# Designing a nanobody around a bare stretch of helix

In the middle of one of this target's helices sits a glycine. With no side chain of its own, it leaves the helix backbone open to whatever a binder brings close. The target is the acid stress-induced BolA-like protein IbaG (also called YrbA) from Gammaproteobacteria, and the binder is a nanobody, a single antibody domain. Around the glycine lie greasy patches, exposed backbone and charged residues of both signs.

No binding measurements support anything below: the structures and the outcomes alike were computed. Each variant was compared with the parent sequence, meaning the best design so far.

Target sequence: MSADEVKALLEQALPDTTFEVEGGGAKFSVRAIGDIFAGKRPVQRQQTIYGVLNDKIASGEIHAVTMALFTPDEWSAQEN

Starting nanobody: EVQLVESGGGLVQAGGSLRLSCVASGIIVEESILAWYRQPPGNERDWVATIFRDKTKYADSVKGRFTVSRDNAKNTLYLQMNSLEPEDTATYYCWDIMNRIWGQGTLVTVSS

Computed backbone of the complex, before any changes:
């Protein structure tokens, strides 16, 4: 799969969430920013991404996903 | 234990309407990220719609025809399907995105 295809799957399924995806083949890095992560622990945030990509992970089209997952407030706090 | 049970599928003529239900246990529907997916015969599952709190999102192919809603008192997710087309024929699943739980599915057949 391409990074653009992975990004499209994530953007299609999750409202009000901004994604940047890098990588290719079967290994990807995802940065996501969205209110859907508010009140969720880090593992729960990862589980949300896995939930969208579930069928592609099961088929082997996606093998590894590295994640950086933020609320908008958390993302804003990381700016200089 | 999280469980999702779909119902409401059936045979309907093109142009008709159906409402699907997904009764949940082990989660609170109001607080969950829930989606409808569908699997046409011989094809992969396709995303249909997502609901999270007051936010909804729809696939372009169903926008304006399908509506997701929920009844928090019954802990139930709904998919109202209007102006049905033969291309909407599929097994419909509700999906708990975070917990990765599918229901058993409910078959919708739209005849021409």
């Amino acid at each position: 799969m391409s990074a653009d295809e992975v990004k499209a799957l994530l953007e299609q399924a999750l409202p009000d969430t901004t994604f940047e995806v890098e990588g290719g083949g079967a290994k990807f890095s995802v940065r996501a920013i969205g209110d859907i992560f508010a009140g969720k622990r880090p593992v729960q945030r990862q589980q949300t991404i896995y939930g969208v990509l579930n069928d592609k992970i099961a088929s082997g089209e996606i093998h590894a996903v590295t994640m950086a997952l933020f609320t908008p407030d958390e993302w804003s706090a990381q700016e200089n | 234990e999280v469980q999702l049970v779909e119902s409401g599928g059936g045979l309907v003529q093109a142009g008709g309407s159906l409402r699907l239900s997904c009764v949940a246990s082990g989660i609170i529907v109001e607080e969950s990220i829930l989606a409808w997916y569908r699997q046409p015969p011989g094809n992969e599952r396709d995303w249909v719609a997502t609901i999270f709190r007051d936010k909804t999102k729809y696939a372009d192919s169903v926008k304006g025809r399908f509506t997701v809603s929920r009844d928090n008192a019954k802990n139930t997710l709904y998919l109202q399907m209007n102006s049905l087309e033969p291309e909407d024929t599929a097994t419909y699943y509700c999906w708990d995105i975070m917990n990765r739980i599918w229901g058993q599915g409910t078959l919708v057949t739209v005849s021409s």

Residues are numbered sequentially along each chain, not by an antibody scheme. The glycine is the target's G51. In the starting model, the binder's third loop (CDR3) covered it with W95, I97 and R100, while M98 lay nearby on K40 and Q44. The second loop (CDR2) ran along the target's E11 to D16 stretch and reached I36. Three framework residues completed the contact: E44 paired with the target's K56, R45 with its D55, and W47 rested on Q12 and A13.

## 1. R to K at position 100

R100, in the binder's CDR3, lay against the target's Y50, G51 and N54. The mutation kept the positive charge but changed the group carrying it.

R to K at position 100 on the target: probable impairment, and a large one. The modelling gave no trustworthy placement for K100, so its contacts are unknown. Lysine lacks arginine's broad, flat head group, which may be what this surface needed. The parent sequence stayed as it was.

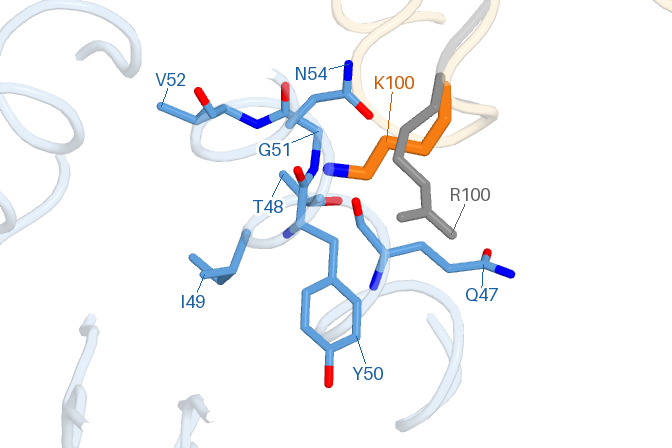
R to K at position 100, laid onto the earlier pose, near the target's Y50, G51 and N54; the old side chain is gray, the new one orange and the target's residues blue. These views use one predicted model apiece and draw its polar contacts as dashes; a bond that most other predictions lack is treated as absent in the text.

## 2. F to Y at position 52

F52, in CDR2, rested on the target's I36. Tyrosine kept the aromatic ring and added a hydroxyl.

Judged against the parent sequence, this variant's predicted hold on the target was neither firmer nor looser. Y52 still covered I36 and gained a hydrogen bond to the target's K40. That extra bond may have done little more than repay the cost of taking a polar group out of water. The mutation was not carried forward.

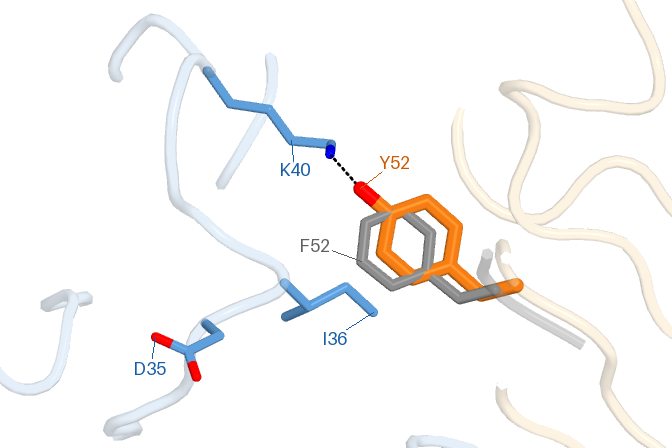
F to Y at position 52, with the target's D35, I36 and K40.

## 3. T to E at position 50

T50, in CDR2, made a hydrogen bond to the backbone of the target's A13 and touched A13 and P15. Glutamate is longer and negatively charged.

Consider T to E at position 50, which was predicted to worsen binding greatly. No reliable pose emerged, so any new contacts can't be described. A small, neutral side chain had given way to a larger, charged one, and the spot beside A13 and P15 may not accommodate it. The parent sequence kept its threonine.

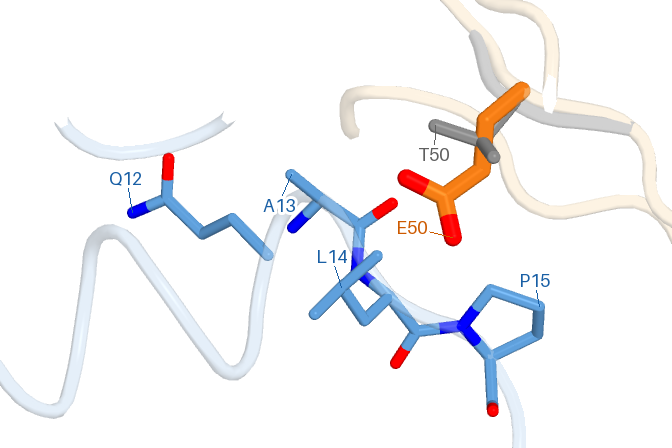
T to E at position 50, laid onto the earlier pose, beside the target's Q12, A13 and P15.

## 4. I to T at position 97

I97, in CDR3, sat against the target's T48, G51 and V52. Threonine is of similar bulk but carries a hydroxyl in place of some of the greasy surface.

I to T at position 97 on the target: probable impairment, again large. The model could not settle T97 with any confidence. The likely reason is lost hydrophobic surface at a spot that includes the target's V52. The isoleucine remained in the parent sequence.

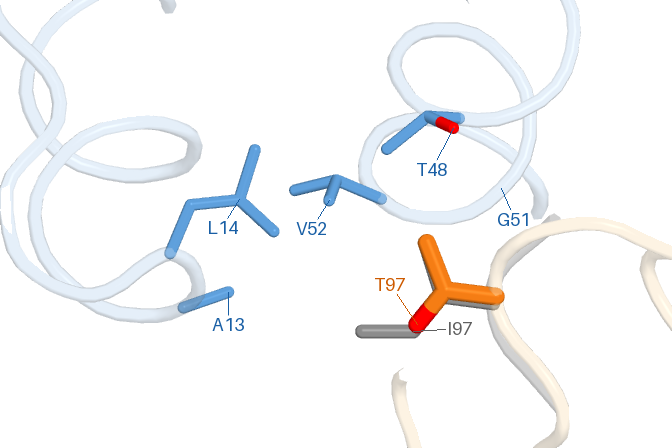
I to T at position 97, laid onto the earlier pose, near the target's T48, G51 and V52.

## 5. I to A at position 97

The same CDR3 isoleucine, with the same contacts to the target's T48, G51 and V52, was next cut back to alanine. This side chain is nonpolar but much smaller.

Judged against the parent sequence, the alanine variant's hold on the target was predicted to be far looser. Once more, the pose was too uncertain to read contacts from. Alanine adds no polarity, so size probably matters here too: the position seems to need a side chain both greasy and bulky. The parent sequence was unchanged.

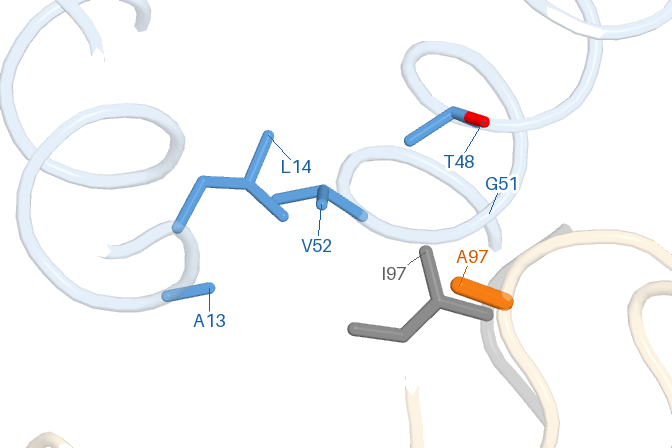
I to A at position 97, laid onto the earlier pose, near the target's T48, G51 and V52.

## 6. T to M at position 50

T50 in CDR2 still held its hydrogen bond to the backbone of the target's A13 and its contacts with A13 and P15. Methionine is long, flexible and uncharged.

Consider T to M at position 50, which was expected to worsen binding greatly. The modelled complex was not dependable enough to show where M50 went. Since methionine has no charge, charge alone can't account for the trouble at this position. Like glutamate, it is larger than threonine and lacks the hydroxyl. The threonine stayed.

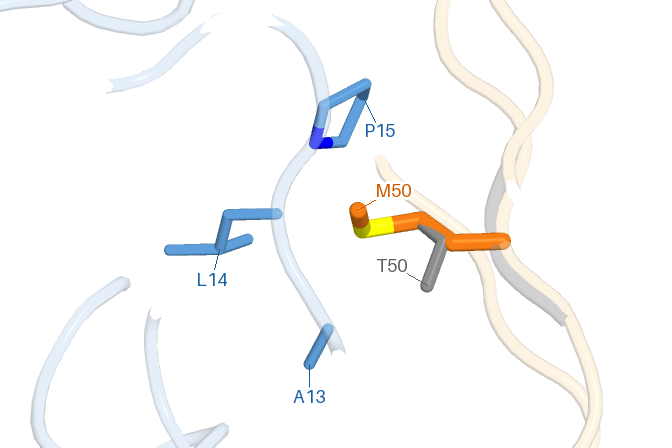
T to M at position 50, laid onto the earlier pose, with the target's A13, L14 and P15.

## 7. I to V at position 33

I33, in the first loop (CDR1), was only in glancing contact with the target's L14, I36, K40 and T48. Valine is the same kind of side chain, one carbon shorter.

I to V at position 33 on the target: probable impairment, clear but not drastic. V33 kept only a light touch on L14. The shorter side chain presumably could not cover as much of the target. The parent sequence kept I33.

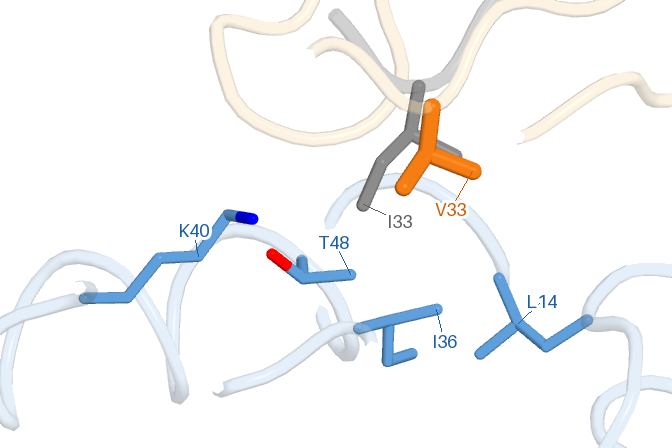
I to V at position 33, with the target's L14, I36, K40 and T48.

## 8. K to N at position 57

K57, at the far end of CDR2, made a hydrogen bond to the backbone of the target's E11 and lay along Q12. Asparagine is shorter and neutral.

Judged against the parent sequence, the asparagine variant's hold on the target was predicted to be firmer. N57 formed hydrogen bonds to the backbone of both E11 and Q12, and also touched P15. A compact, polar amide seems well suited to this exposed backbone. The mutation was carried forward, and N57 became part of the parent sequence.

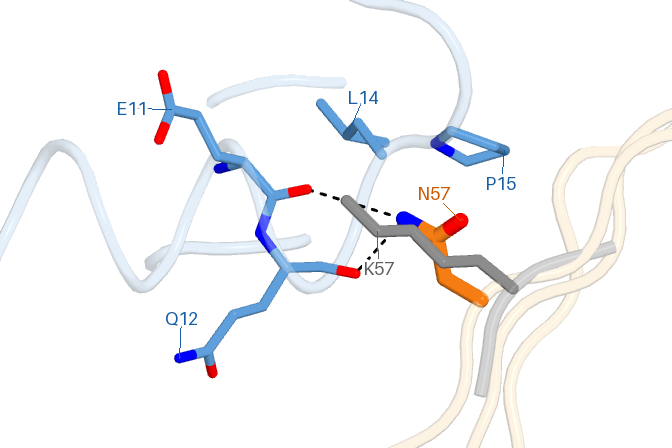
K to N at position 57, with the target's E11, Q12 and P15.

## 9. W to Y at position 95

W95, in CDR3, made a hydrogen bond to the backbone of the target's G51 and covered G51 and N54. Tyrosine is a smaller aromatic that can also form hydrogen bonds.

Consider W to Y at position 95, which was predicted to improve binding. Y95 kept both the hydrogen bond and the contact at G51, but no longer covered N54. The listed contacts therefore shrank, and they don't explain the gain. Y95 joined N57 in the parent sequence.

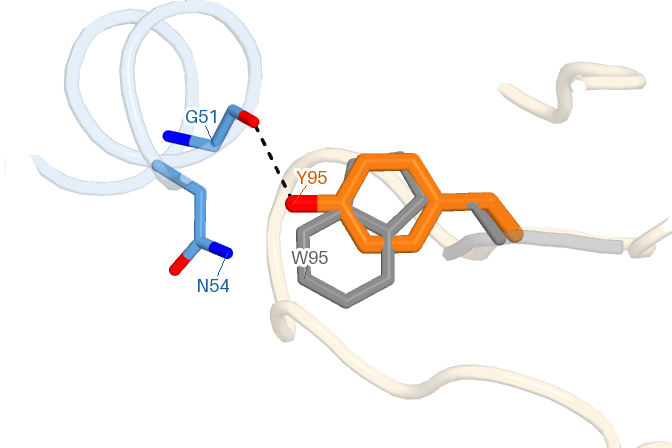
W to Y at position 95, with the target's G51 and N54.

## 10. I to F at position 33

In the updated parent, CDR1's I33 rested on the target's I36. Phenylalanine is also greasy, but larger, with a flat ring.

I to F at position 33 on the target: probable impairment, and a severe one. F33 had no placement worth trusting. The added bulk may simply have been too much for the space available. I33 was retained.

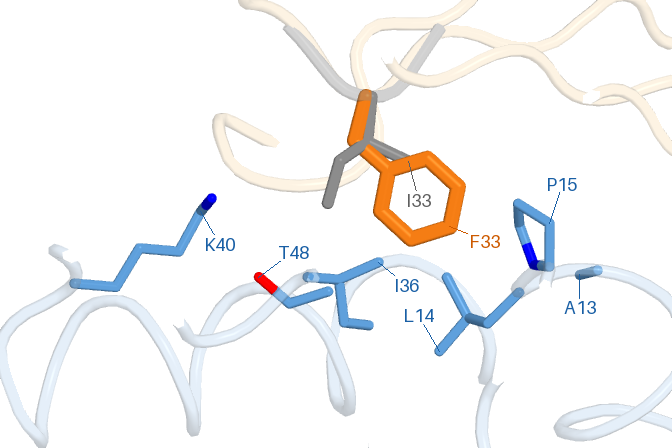
I to F at position 33, laid onto the earlier pose, near the target's L14, I36, K40 and T48.

## 11. F to W at position 52

F52 in CDR2 still lay on the target's I36. Tryptophan offers a wider aromatic surface.

Judged against the parent sequence, the tryptophan variant's hold on the target was predicted to be firmer. W52 covered I36 and reached D35 as well. The larger ring system probably buried more of the target's surface. W52 was carried forward, alongside N57 and Y95.

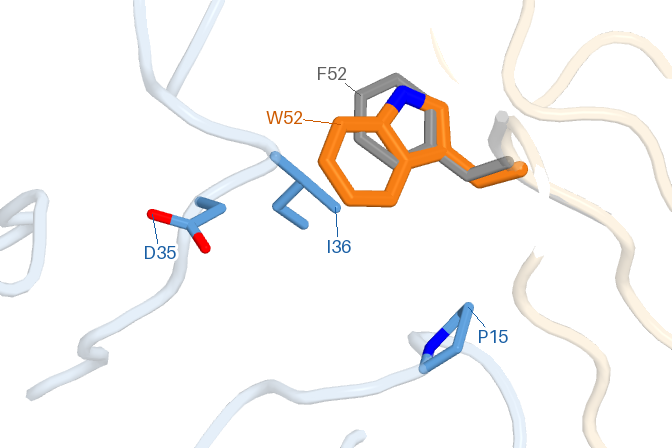
F to W at position 52, with the target's P15, D35 and I36.

## 12. I to P at position 33

I33 in CDR1 again rested on the target's I36. Proline is compact, and its ring closes back onto the backbone.

Consider I to P at position 33, which was expected to worsen binding greatly. P33 still touched I36, though the binder's I97 lost its contact with the target's V52. That single loss hardly accounts for so large a drop. Proline's rigidity may have disturbed the loop, but the contacts can't confirm it. The parent sequence stood.

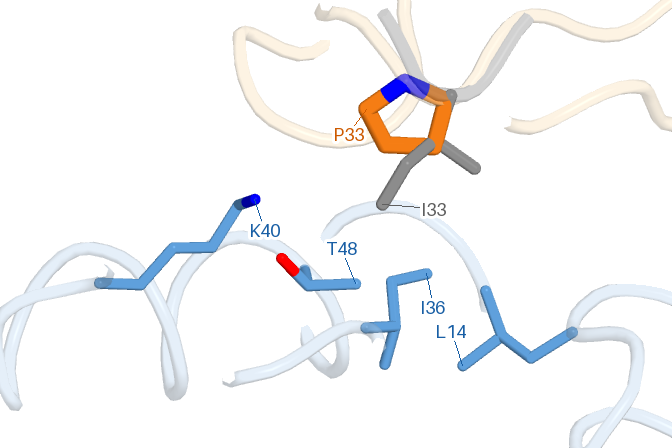
I to P at position 33, with the target's L14, I36, K40 and T48.

## 13. M to Q at position 98

M98, in CDR3, lay across the target's K40 and Q44. Glutamine has a similar length but ends in a polar amide.

M to Q at position 98 on the target: probably no real change. Q98 replaced the greasy contacts with a hydrogen bond to K40. One kind of interaction seems to have roughly paid for the other. The parent sequence kept M98.

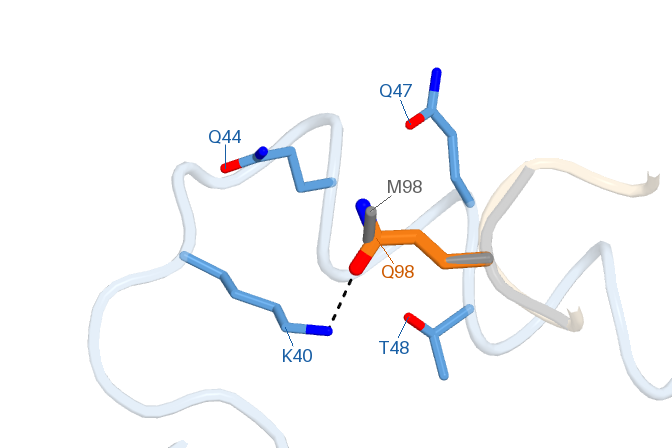
M to Q at position 98, with the target's K40 and Q44.

## 14. N to D at position 57

N57, in CDR2, held hydrogen bonds to the backbone of the target's E11 and Q12 and touched P15. Aspartate is almost the same size but negatively charged.

Judged against the parent sequence, the aspartate variant's hold on the target was predicted to be far looser. Its pose could not be relied on. With size nearly constant, the new charge is the likely culprit, especially near the target's acidic E11. N57 stayed.

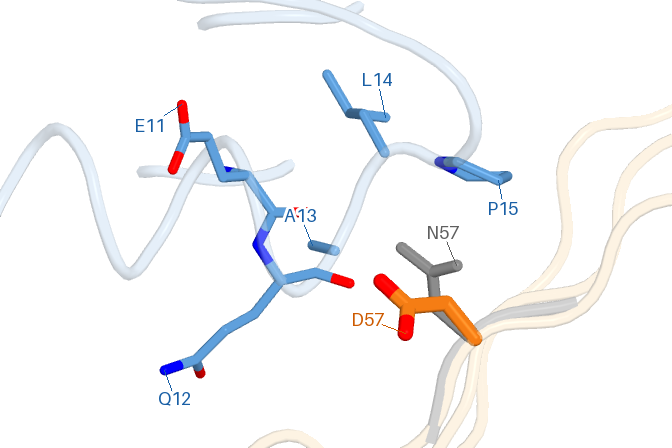
N to D at position 57, laid onto the earlier pose, near the target's E11, Q12 and P15.

## 15. K to G at position 55

K55, in CDR2, formed a salt bridge with the target's D16 and lay against P15 and D16. Glycine has no side chain.

Consider K to G at position 55, which was predicted to worsen binding greatly. No convincing pose was found. Glycine can supply neither the positive charge nor the reach that K55 had offered D16, which probably explains much of the loss. The lysine remained.

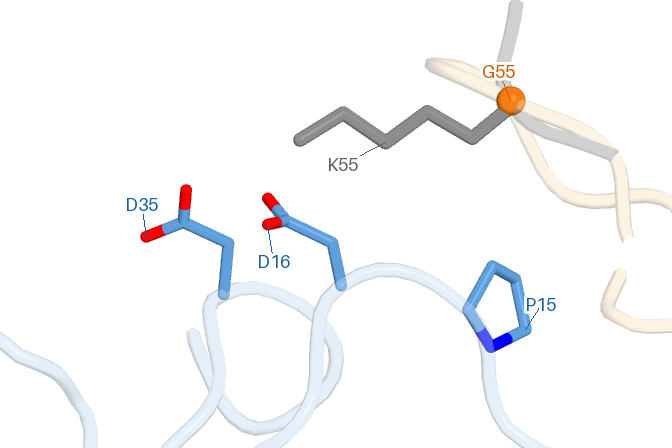
K to G at position 55, laid onto the earlier pose, near the target's P15, D16 and D35.

## 16. I to L at position 33

I33, in CDR1, rested on the target's I36. Leucine has the same number of carbons, branched differently.

I to L at position 33 on the target: probable impairment, of moderate size. L33 moved its contact from I36 to L14, and the binder's I97 lost its touch on V52. Because leucine matches isoleucine in size and greasiness, side-chain shape is the likelier issue. I33 was kept.

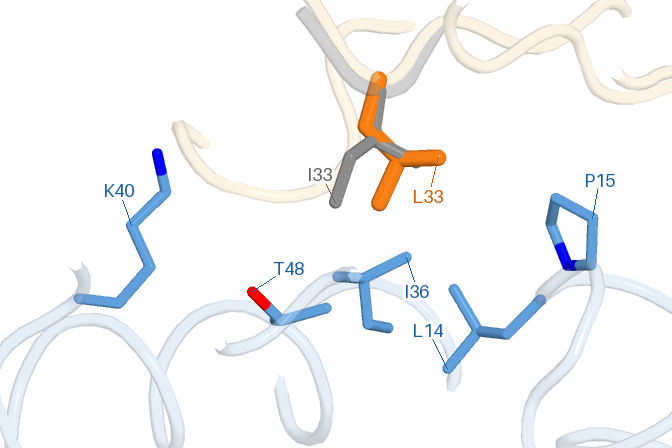
I to L at position 33, with the target's L14, I36, K40 and T48.

## 17. R to K at position 100, in the updated parent

R100 in CDR3 still lay on the target's Y50, G51 and N54, now in a binder carrying N57, Y95 and W52.

Judged against the parent sequence, the lysine variant's hold on the target was predicted to be far looser. The whole pose shifted. K100 made hydrogen bonds to the backbone of G51 and V52, W47 and T50 each gained one to the backbone of Q12, and K55 paired with D35. In exchange, the framework salt bridges from E44 to K56 and from R45 to D55 disappeared, as did W47's contact with A13. Losing those charge pairs may have outweighed the gains. R100 stayed.

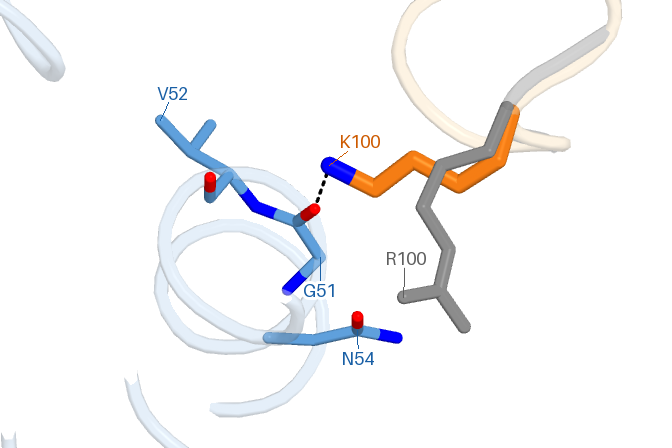
R to K at position 100, with the old binder laid onto the new pose, near the target's G51, V52 and N54.

## 18. M to V at position 98

M98 in CDR3 lay on the target's K40 and Q44. Valine is shorter and branched, but still nonpolar.

Consider M to V at position 98, which was predicted to leave binding about where it was. V98 touched T48 instead of K40 and Q44. The new contact may have made up for the old ones. The parent sequence kept its methionine.

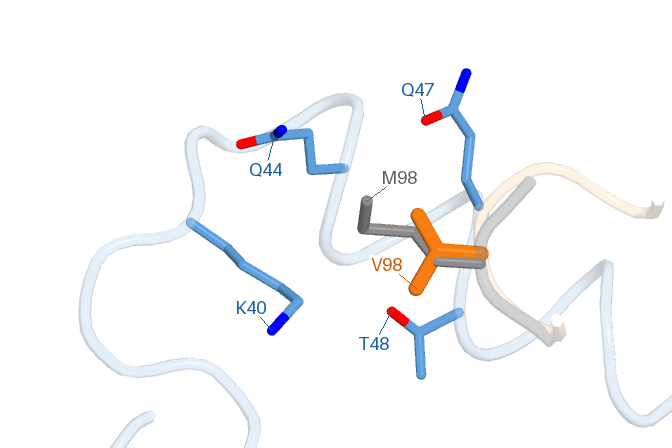
M to V at position 98, with the target's K40, Q44 and T48.

## The final design

The best design overall carried three mutations: K to N at position 57, W to Y at position 95 and F to W at position 52. Together they were predicted to bind far better than the starting nanobody, with a confidently modelled interface.

Final nanobody: EVQLVESGGGLVQAGGSLRLSCVASGIIVEESILAWYRQPPGNERDWVATIWRDKTNYADSVKGRFTVSRDNAKNTLYLQMNSLEPEDTATYYCYDIMNRIWGQGTLVTVSS

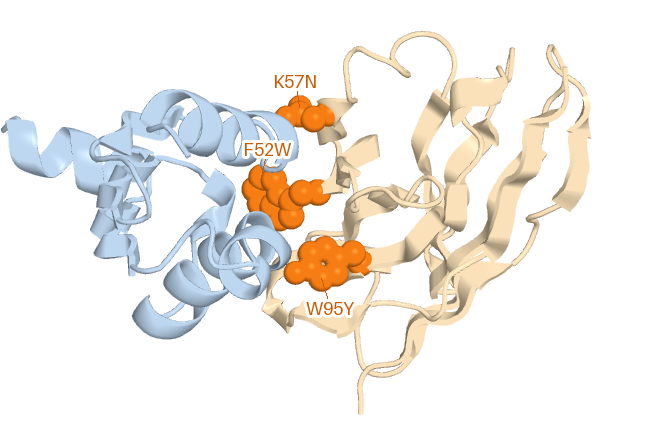
The whole final complex, with the target in pale blue, the binder in pale orange and the side chains that differ from the start as orange spheres.

## What this target wants from a binder

Around the target's G51, the predictions favor a bulky, greasy isoleucine at binder position 97 and an arginine at 100. Threonine and alanine both fared badly at 97, and lysine failed twice at 100, so positive charge alone does not seem to be enough there. Tyrosine was preferred to tryptophan at 95, for reasons the contacts leave open.

Along the target's E11 to D16 stretch, the predictions favor small, neutral, polar side chains that can bond to exposed backbone: threonine at 50 and asparagine at 57. Larger replacements at 50 and a negative charge at either position are best avoided. Position 55 appears to need a side chain, and lysine's charge suits D16, though only glycine was tried in its place.

Over the target's I36, a broad aromatic at 52 is favored, with tryptophan ahead of phenylalanine; tyrosine merely matched phenylalanine, in an earlier parent. Position 33 looks exacting: isoleucine was preferred to valine, leucine, phenylalanine and proline. Position 98 is forgiving, since methionine, glutamine and valine came out about equal.

The framework residues E44, R45 and W47 were never mutated, so their importance is untested. Still, the one variant that lost both framework salt bridges was predicted to be much weaker, which makes keeping them the cautious choice.